# Side-chain swaps in a minibinder against Treponema quinoline 2-oxidoreductase

Target, quinoline 2-oxidoreductase from Treponema: MNIRFTLNTEQVHVDAMPHERLSTVLRRCFHLPSIKGSHGHGENGASTILFNGEAVSAYIIPFFLAHETQIVTLDFFQKTKRGRWIVACFAQHHISFCGYCDAGKILTAESLLQRNSVPNEEEVRHAFSGMQCRCTDINALIRALQRMPACHEFS

Starting binder: SPYVEASLDAFEEFYGPRLSKKQVREMRKKMRKEFEKTFEKMEKGENPVEEFFKKFRKIRKEFQ

Co-folded model of the target and the binder:
């Protein structure tokens, strides 16, 4: 099956089997260090992408679903002004980055803030509910995200 | 279809460890319907991605 999509602002054409995991296809066809393919099933956020602006694990997305979508990986997003702002705000609130769940934290935060710039506790818990990150306490994420609008951030 | 079943296996691998056997069966049943509809619509040349994610978010909420 040959499909096309936007990957980090670039139009790409990819041929793969319809049911292949999108994480597997992206790692095979592109250099994307932010997508960790060897750490279980991606439940720790290691394979998180923005899929039409929604934070989702690329592990659970079948290849056929990516046709005519916009995909953003942390490889690109972390270099943007917006990505750097989120990282700086997390650092100010003592949110650490272990190298494996970084995409999950940063991209889930971006997706949530796009929906609601001042999220309540329940909205944060729901946005992170699919991620089993052992390096960060959910209560710390809630505190950080509720205080992000006050964060002073361009470093 | 064999493509839908492979996609459901990925979902079970990802969510299943935190769910009971009954919850896994219910999740698979609901996700199967959505994957089948989505794959059929794409074969017809439609773009069902937004509709799929609306349903997916509801199903995920139900099991969280």
């Amino acid at each position: 099956m040959n499909i096309r999509f936007t990957l980090n602002t670039e139009q790409v054409h990819v041929d793969a089997m319809p049911h292949e995991r999108l994480s597997t296809v992206l790692r095979r066809c592109f250099h994307l260090p932010s997508i960790k393919g060897s750490h279980g099933h991606g439940e720790n956020g290691a394979s998180t992408i923005l899929f039409n602006g929604e934070a989702v694990s690329a592990y659970i997305i079948p290849f056929f679903l990516a046709h005519e979508t916009q995909i953003v990986t942390l490889d690109f997003f972390q270099k943007t002004k917006r990505g750097r702002w989120i990282v700086a705000c997390f650092a100010q609130h003592h949110i650490s980055f272990c190298g494996y769940c970084d995409a999950g934290k940063i991209l889930t935060a971006e997706s949530l803030l796009q929906r609601n710039s001042v999220p309540n506790e329940e909205e944060v818990r729901h946005a992170f509910s699919g991620m089993q990150c052992r390096c960060t306490d959910i209560n710390a994420l809630i505190r950080a995200l509720q205080r992000m609008p006050a964060c002073h951030e361009f470093s | 279809s064999p493509y839908v079943e492979a996609s459901l296996d990925a979902f079970e691998e990802f969510y299943g460890p935190r769910l009971s056997k009954k919850q896994v069966r219910e999740m698979r049943k609901k996700m199967r319907k959505e994957f089948e509809k989505t794959f059929e619509k794409m074969e017809k040349g439609e773009n069902p991605v937004e509709e799929f994610f609306k349903k997916f978010r509801k199903i995920r909420k139900e099991f969280q």

Every structure and binding outcome here is a computational prediction, and none comes from an experiment.

## E13D

Binder E13 forms a salt bridge with target R21 and hydrogen bonds with H41 and Y59. What happens to affinity when it shortens to aspartate?

Result: Predicted affinity holds steady, and the starting binder remains the parent sequence. D13 loses the H41 hydrogen bond but still reaches R21 and Y59, which may be enough.

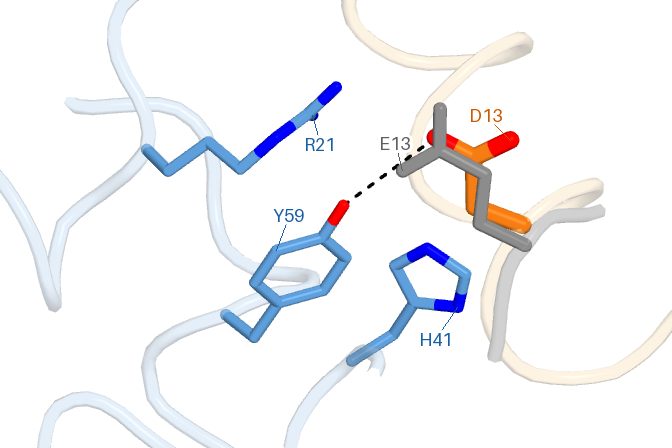
E13D near target R21, H41 and Y59, with the old side chain gray, the new one orange and target residues blue. Dashes in these pictures mark polar contacts in a single prediction; some don't hold up in repeat predictions, and the text doesn't count them.

## F52I

F52, in the binder's third helix, rests against target L65. In which direction does F52I push binding?

Result: Downward in the model, so the swap is dropped. I52 still meets L65, but other contacts fade, including binder F56 against target I60. The smaller, branched side chain may support this helix less well.

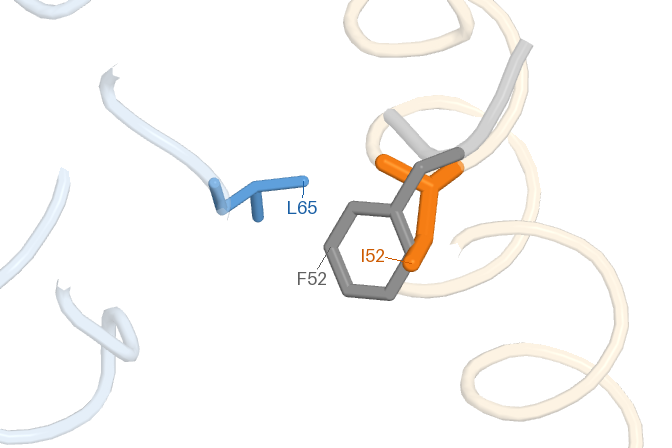
F52I beside target L65.

## F11I and K61Y

Binder F11 touches target I60, and binder K61 touches target H126. Would F11I with K61Y count as an affinity-maturing change?

Result: No, computed affinity stays flat, and neither swap is kept. Each new side chain retains the old partner, suggesting an even trade.

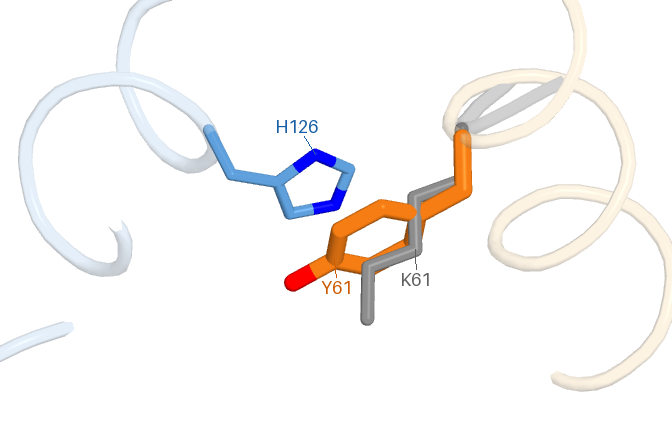
K61Y beside target H126.

## F35K

F35, in the binder's second helix, lies against target P62. What does a lysine here do to affinity?

Result: Predicted affinity falls, and F35 stays. K35 only grazes target I60, P62 and F64, a nonpolar patch that probably suits a ring better than a charge.

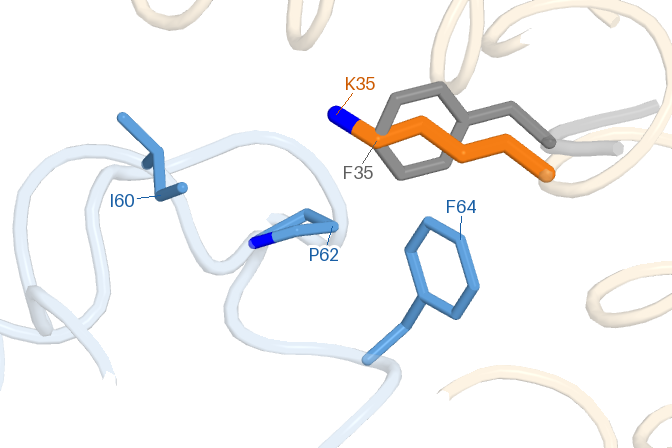
F35K near target I60, P62 and F64.

## Y3H and E13K

In the binder's first helix, Y3 contacts target M17, P18 and H19, while E13 pairs with target R21. Which way do Y3H and E13K together move binding?

Result: Upward, by prediction, and this mutant becomes the parent sequence. H3 keeps only H19, and K13 gives up the salt bridge, brushing target G40, G42 and Y59. Binder A10 and M42 gain target Y59 and H67, respectively. These contacts do not clearly explain the gain, and neither swap can be credited alone.

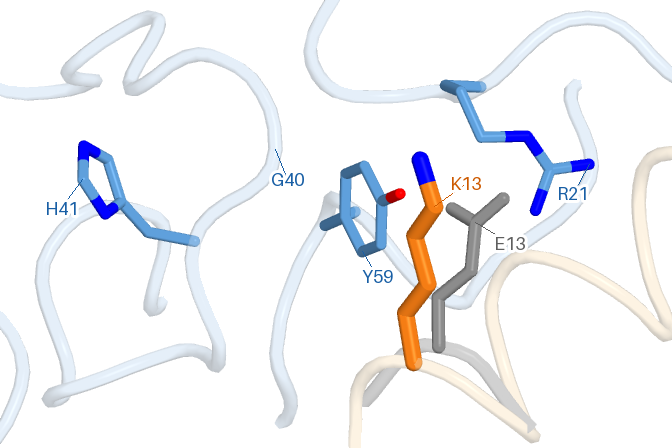
E13K among target R21, G40, H41 and Y59.

## A10L and F56D

Binder A10 nestles against target R21 and Y59, while binder F56 lightly touches target I60. Do A10L and F56D mature affinity?

Result: No, they sharply erode predicted affinity and are discarded. The mutant has no reliable modelled placement. Leucine may crowd a tight spot, or aspartate may bring charge to a nonpolar surface.

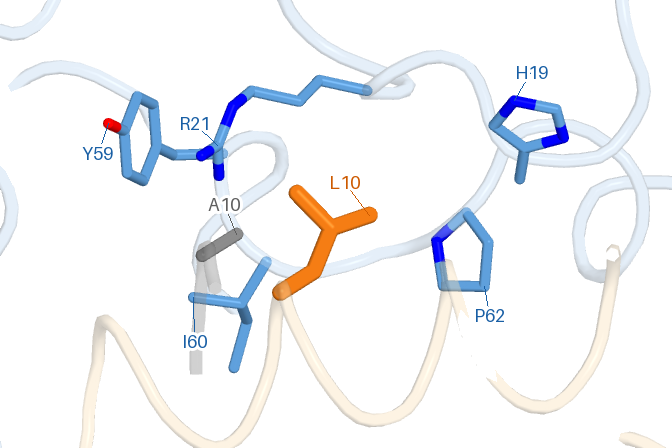
A10L with target H19, R21, Y59, I60 and P62.

## V4I

Binder V4 only skims target H19. How does affinity respond to V4I?

Result: Computed affinity holds steady, and V4 stays. I4 is just as marginal against H19, so its extra carbon probably has little to bury against.

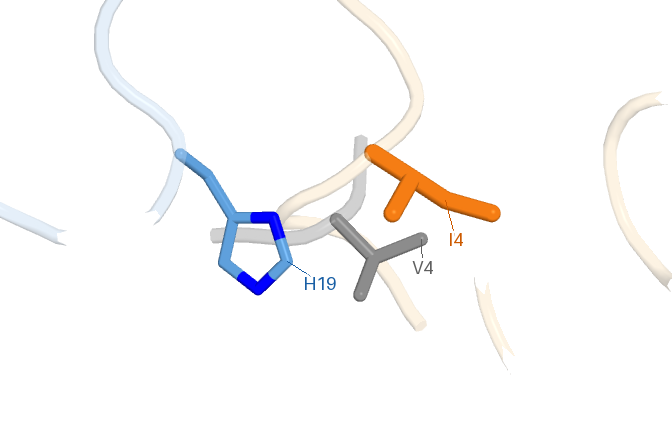
V4I beside target H19.

## F53A

F53, in the binder's third helix, presses against target F51. Where does F53A send binding?

Result: Steeply downward in the prediction, and the swap is rejected. No dependable bound arrangement emerges. Removing the ring likely leaves a hole at a hydrophobic anchor.

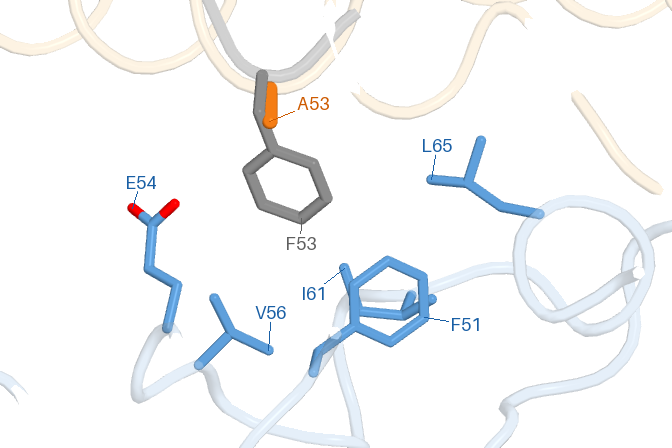
F53A laid onto the earlier design's pose, with target F51, E54, V56, I61 and L65.

## F39M

F39, in the binder's second helix, contacts target P18 and F64. Is F39M an affinity-maturing swap?

Result: No, expected affinity drops heavily, so F39 stays. The mutant cannot be placed with confidence. Methionine is also nonpolar, which suggests that the ring's flat, rigid shape matters.

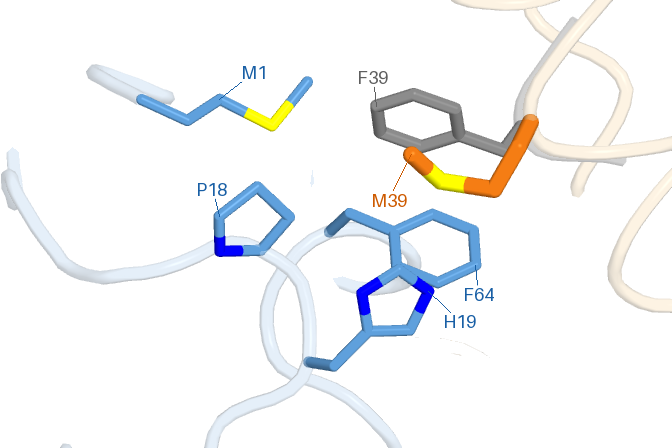
F39M near target M1, P18, H19 and F64.

## F11I

F11, in the binder's first helix, leans on target I60. What happens to affinity when F11I is introduced alone?

Result: Predicted affinity is about the same, and the swap is not kept. I11 still meets I60, which apparently accepts either hydrophobic side chain.

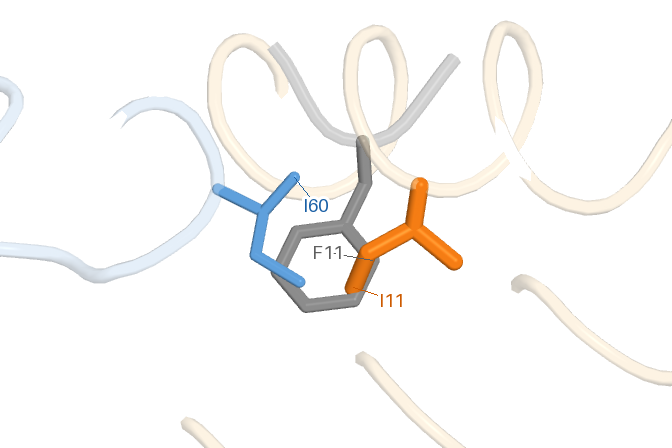
F11I beside target I60.

## M42F

M42, in the binder's second helix, touches target F64 and H67. In which direction does M42F push binding?

Result: Upward in the model, and the swap joins the parent sequence. F42 keeps both partners and adds target M1, while binder F53 regains target I61. The broader ring plausibly fills this site better.

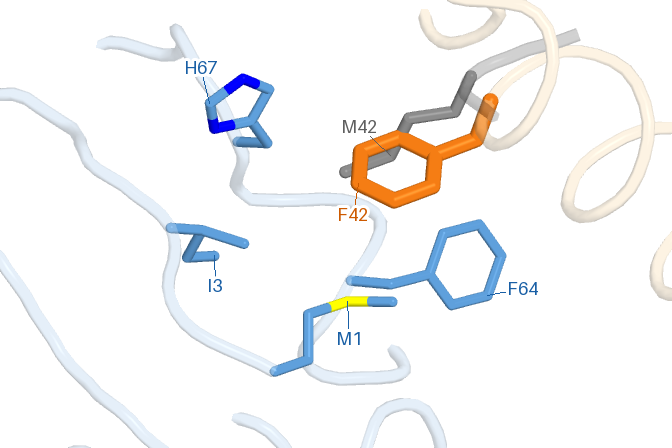
M42F among target M1, I3, F64 and H67.

## R18P and F35L

Binder R18 now forms a salt bridge with target E43, and binder F35 covers target P62. Would R18P with F35L mature affinity?

Result: No, the pair severely erodes computed affinity and is dropped. The binder shifts, its P18 makes no lasting target contact, and L35 only brushes P62 and F64. Proline may distort the first helix and leucine may underfill its site, but the effects cannot be separated.

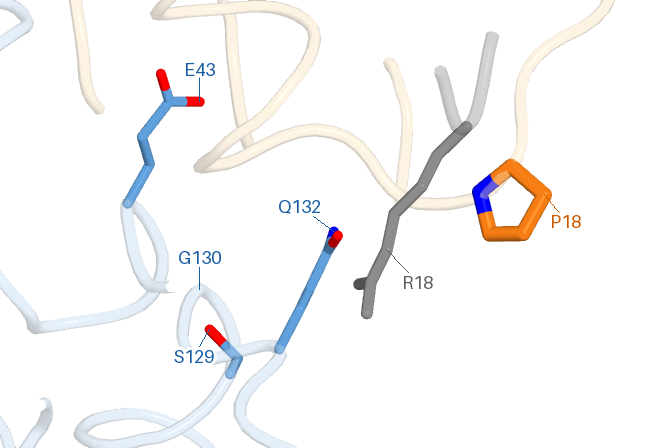
R18P near target E43, S129, G130 and Q132.

## T38A

T38, in the binder's second helix, sits against target F64. What does T38A do to affinity?

Result: Predicted affinity rises, and this mutant becomes the parent sequence. A38 still touches F64, and binder P48 gains target L65. Alanine favors helices and lacks threonine's hydroxyl, either of which could help beside this nonpolar patch.

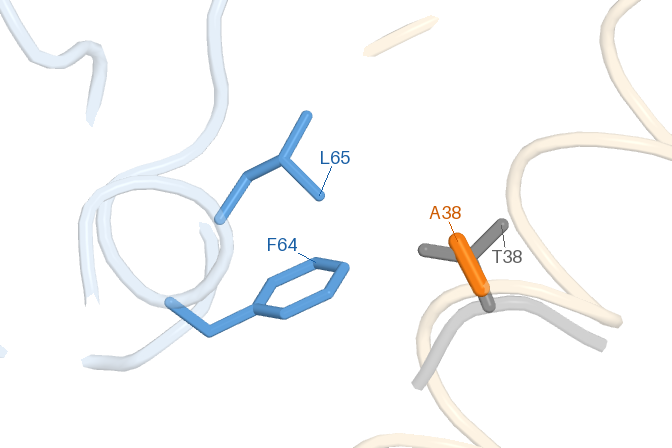
T38A beside target F64 and L65.

## A6Y and Y15H

In the binder's first helix, A6 grazes target H19 and R21, while Y15 rests on target I60. Which way do A6Y and Y15H move binding?

Result: Downward, as modelled, and neither is kept. Y6 settles against R21, but binder S7 and A10 lose their contacts with it, and H15 scarcely reaches target I60 and G130. Either disturbance could be responsible.

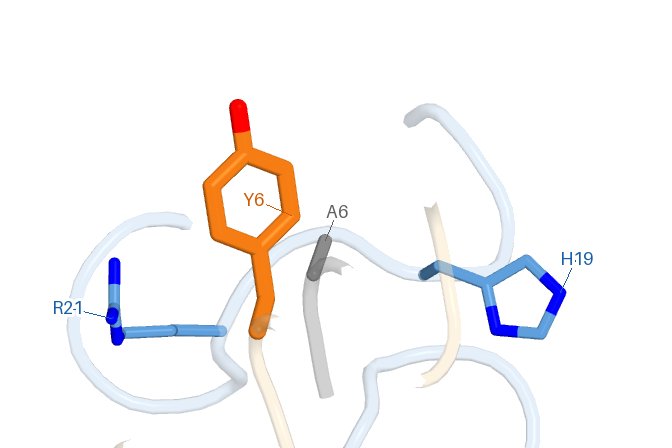
A6Y near target H19 and R21.

## R18M

In the current parent sequence, binder R18 lies against target G130. Does R18M mature affinity?

Result: No, it erodes predicted affinity, and R18 stays. M18 finds no stable partner, and binder Q64 loses its hydrogen bond to target S129. Arginine's reach and charge may better suit these loops near acidic target E43.

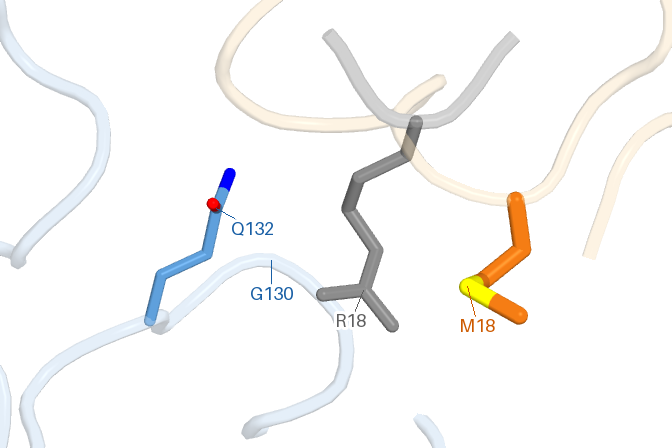
R18M near target G130 and Q132.

## H3S

Binder H3 rests against target H19. What happens to affinity with a serine there?

Result: Computed affinity holds steady, and H3 stays. S3 hardly reaches H19, suggesting that this contact contributes little.

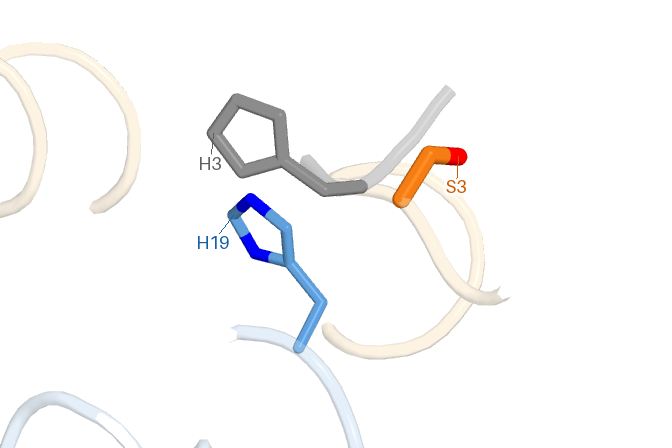
H3S beside target H19.

## The design with Y3H, E13K, T38A and M42F

The best design carries these four swaps and is predicted to bind far better than the starting binder.

Final binder: SPHVEASLDAFEKFYGPRLSKKQVREMRKKMRKEFEKAFEKFEKGENPVEEFFKKFRKIRKEFQ

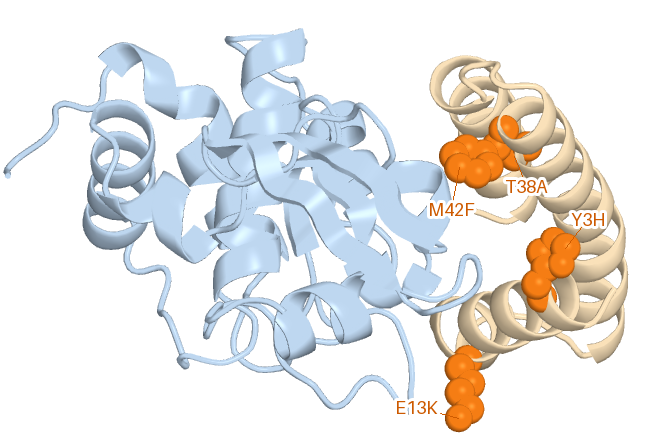
The final complex, with the target pale blue, the binder pale orange and side chains that differ from the start as orange spheres.

## What does this target want from a binder?

The predictions favor an aromatic face over the target's nonpolar surface: binder F53 against target F51, V56 and I61, F39 against P18 and F64, F35 against P62, and F52 against L65. Around target F64, they prefer phenylalanine to methionine at binder position 42, and alanine to threonine at 38.

Along the binder's first helix, F14 spans target G42, E43, S57, Y59 and I60, though no swap tests it. Arginine is favored over methionine at 18, and H3 with K13 is favored as a pair. Binder positions 3, 4 and 11 tolerate the alternatives tried. The modelled salt bridges from binder R57 and R60 to target E54 and E43 remain untested.

The predictions argue chiefly against replacing the rings at 35, 39, 52 and 53 with smaller, flexible or charged side chains. Bulk at 6 or 10, histidine at 15, proline at 18 and aspartate at 56 also look risky, though each appears only alongside another swap.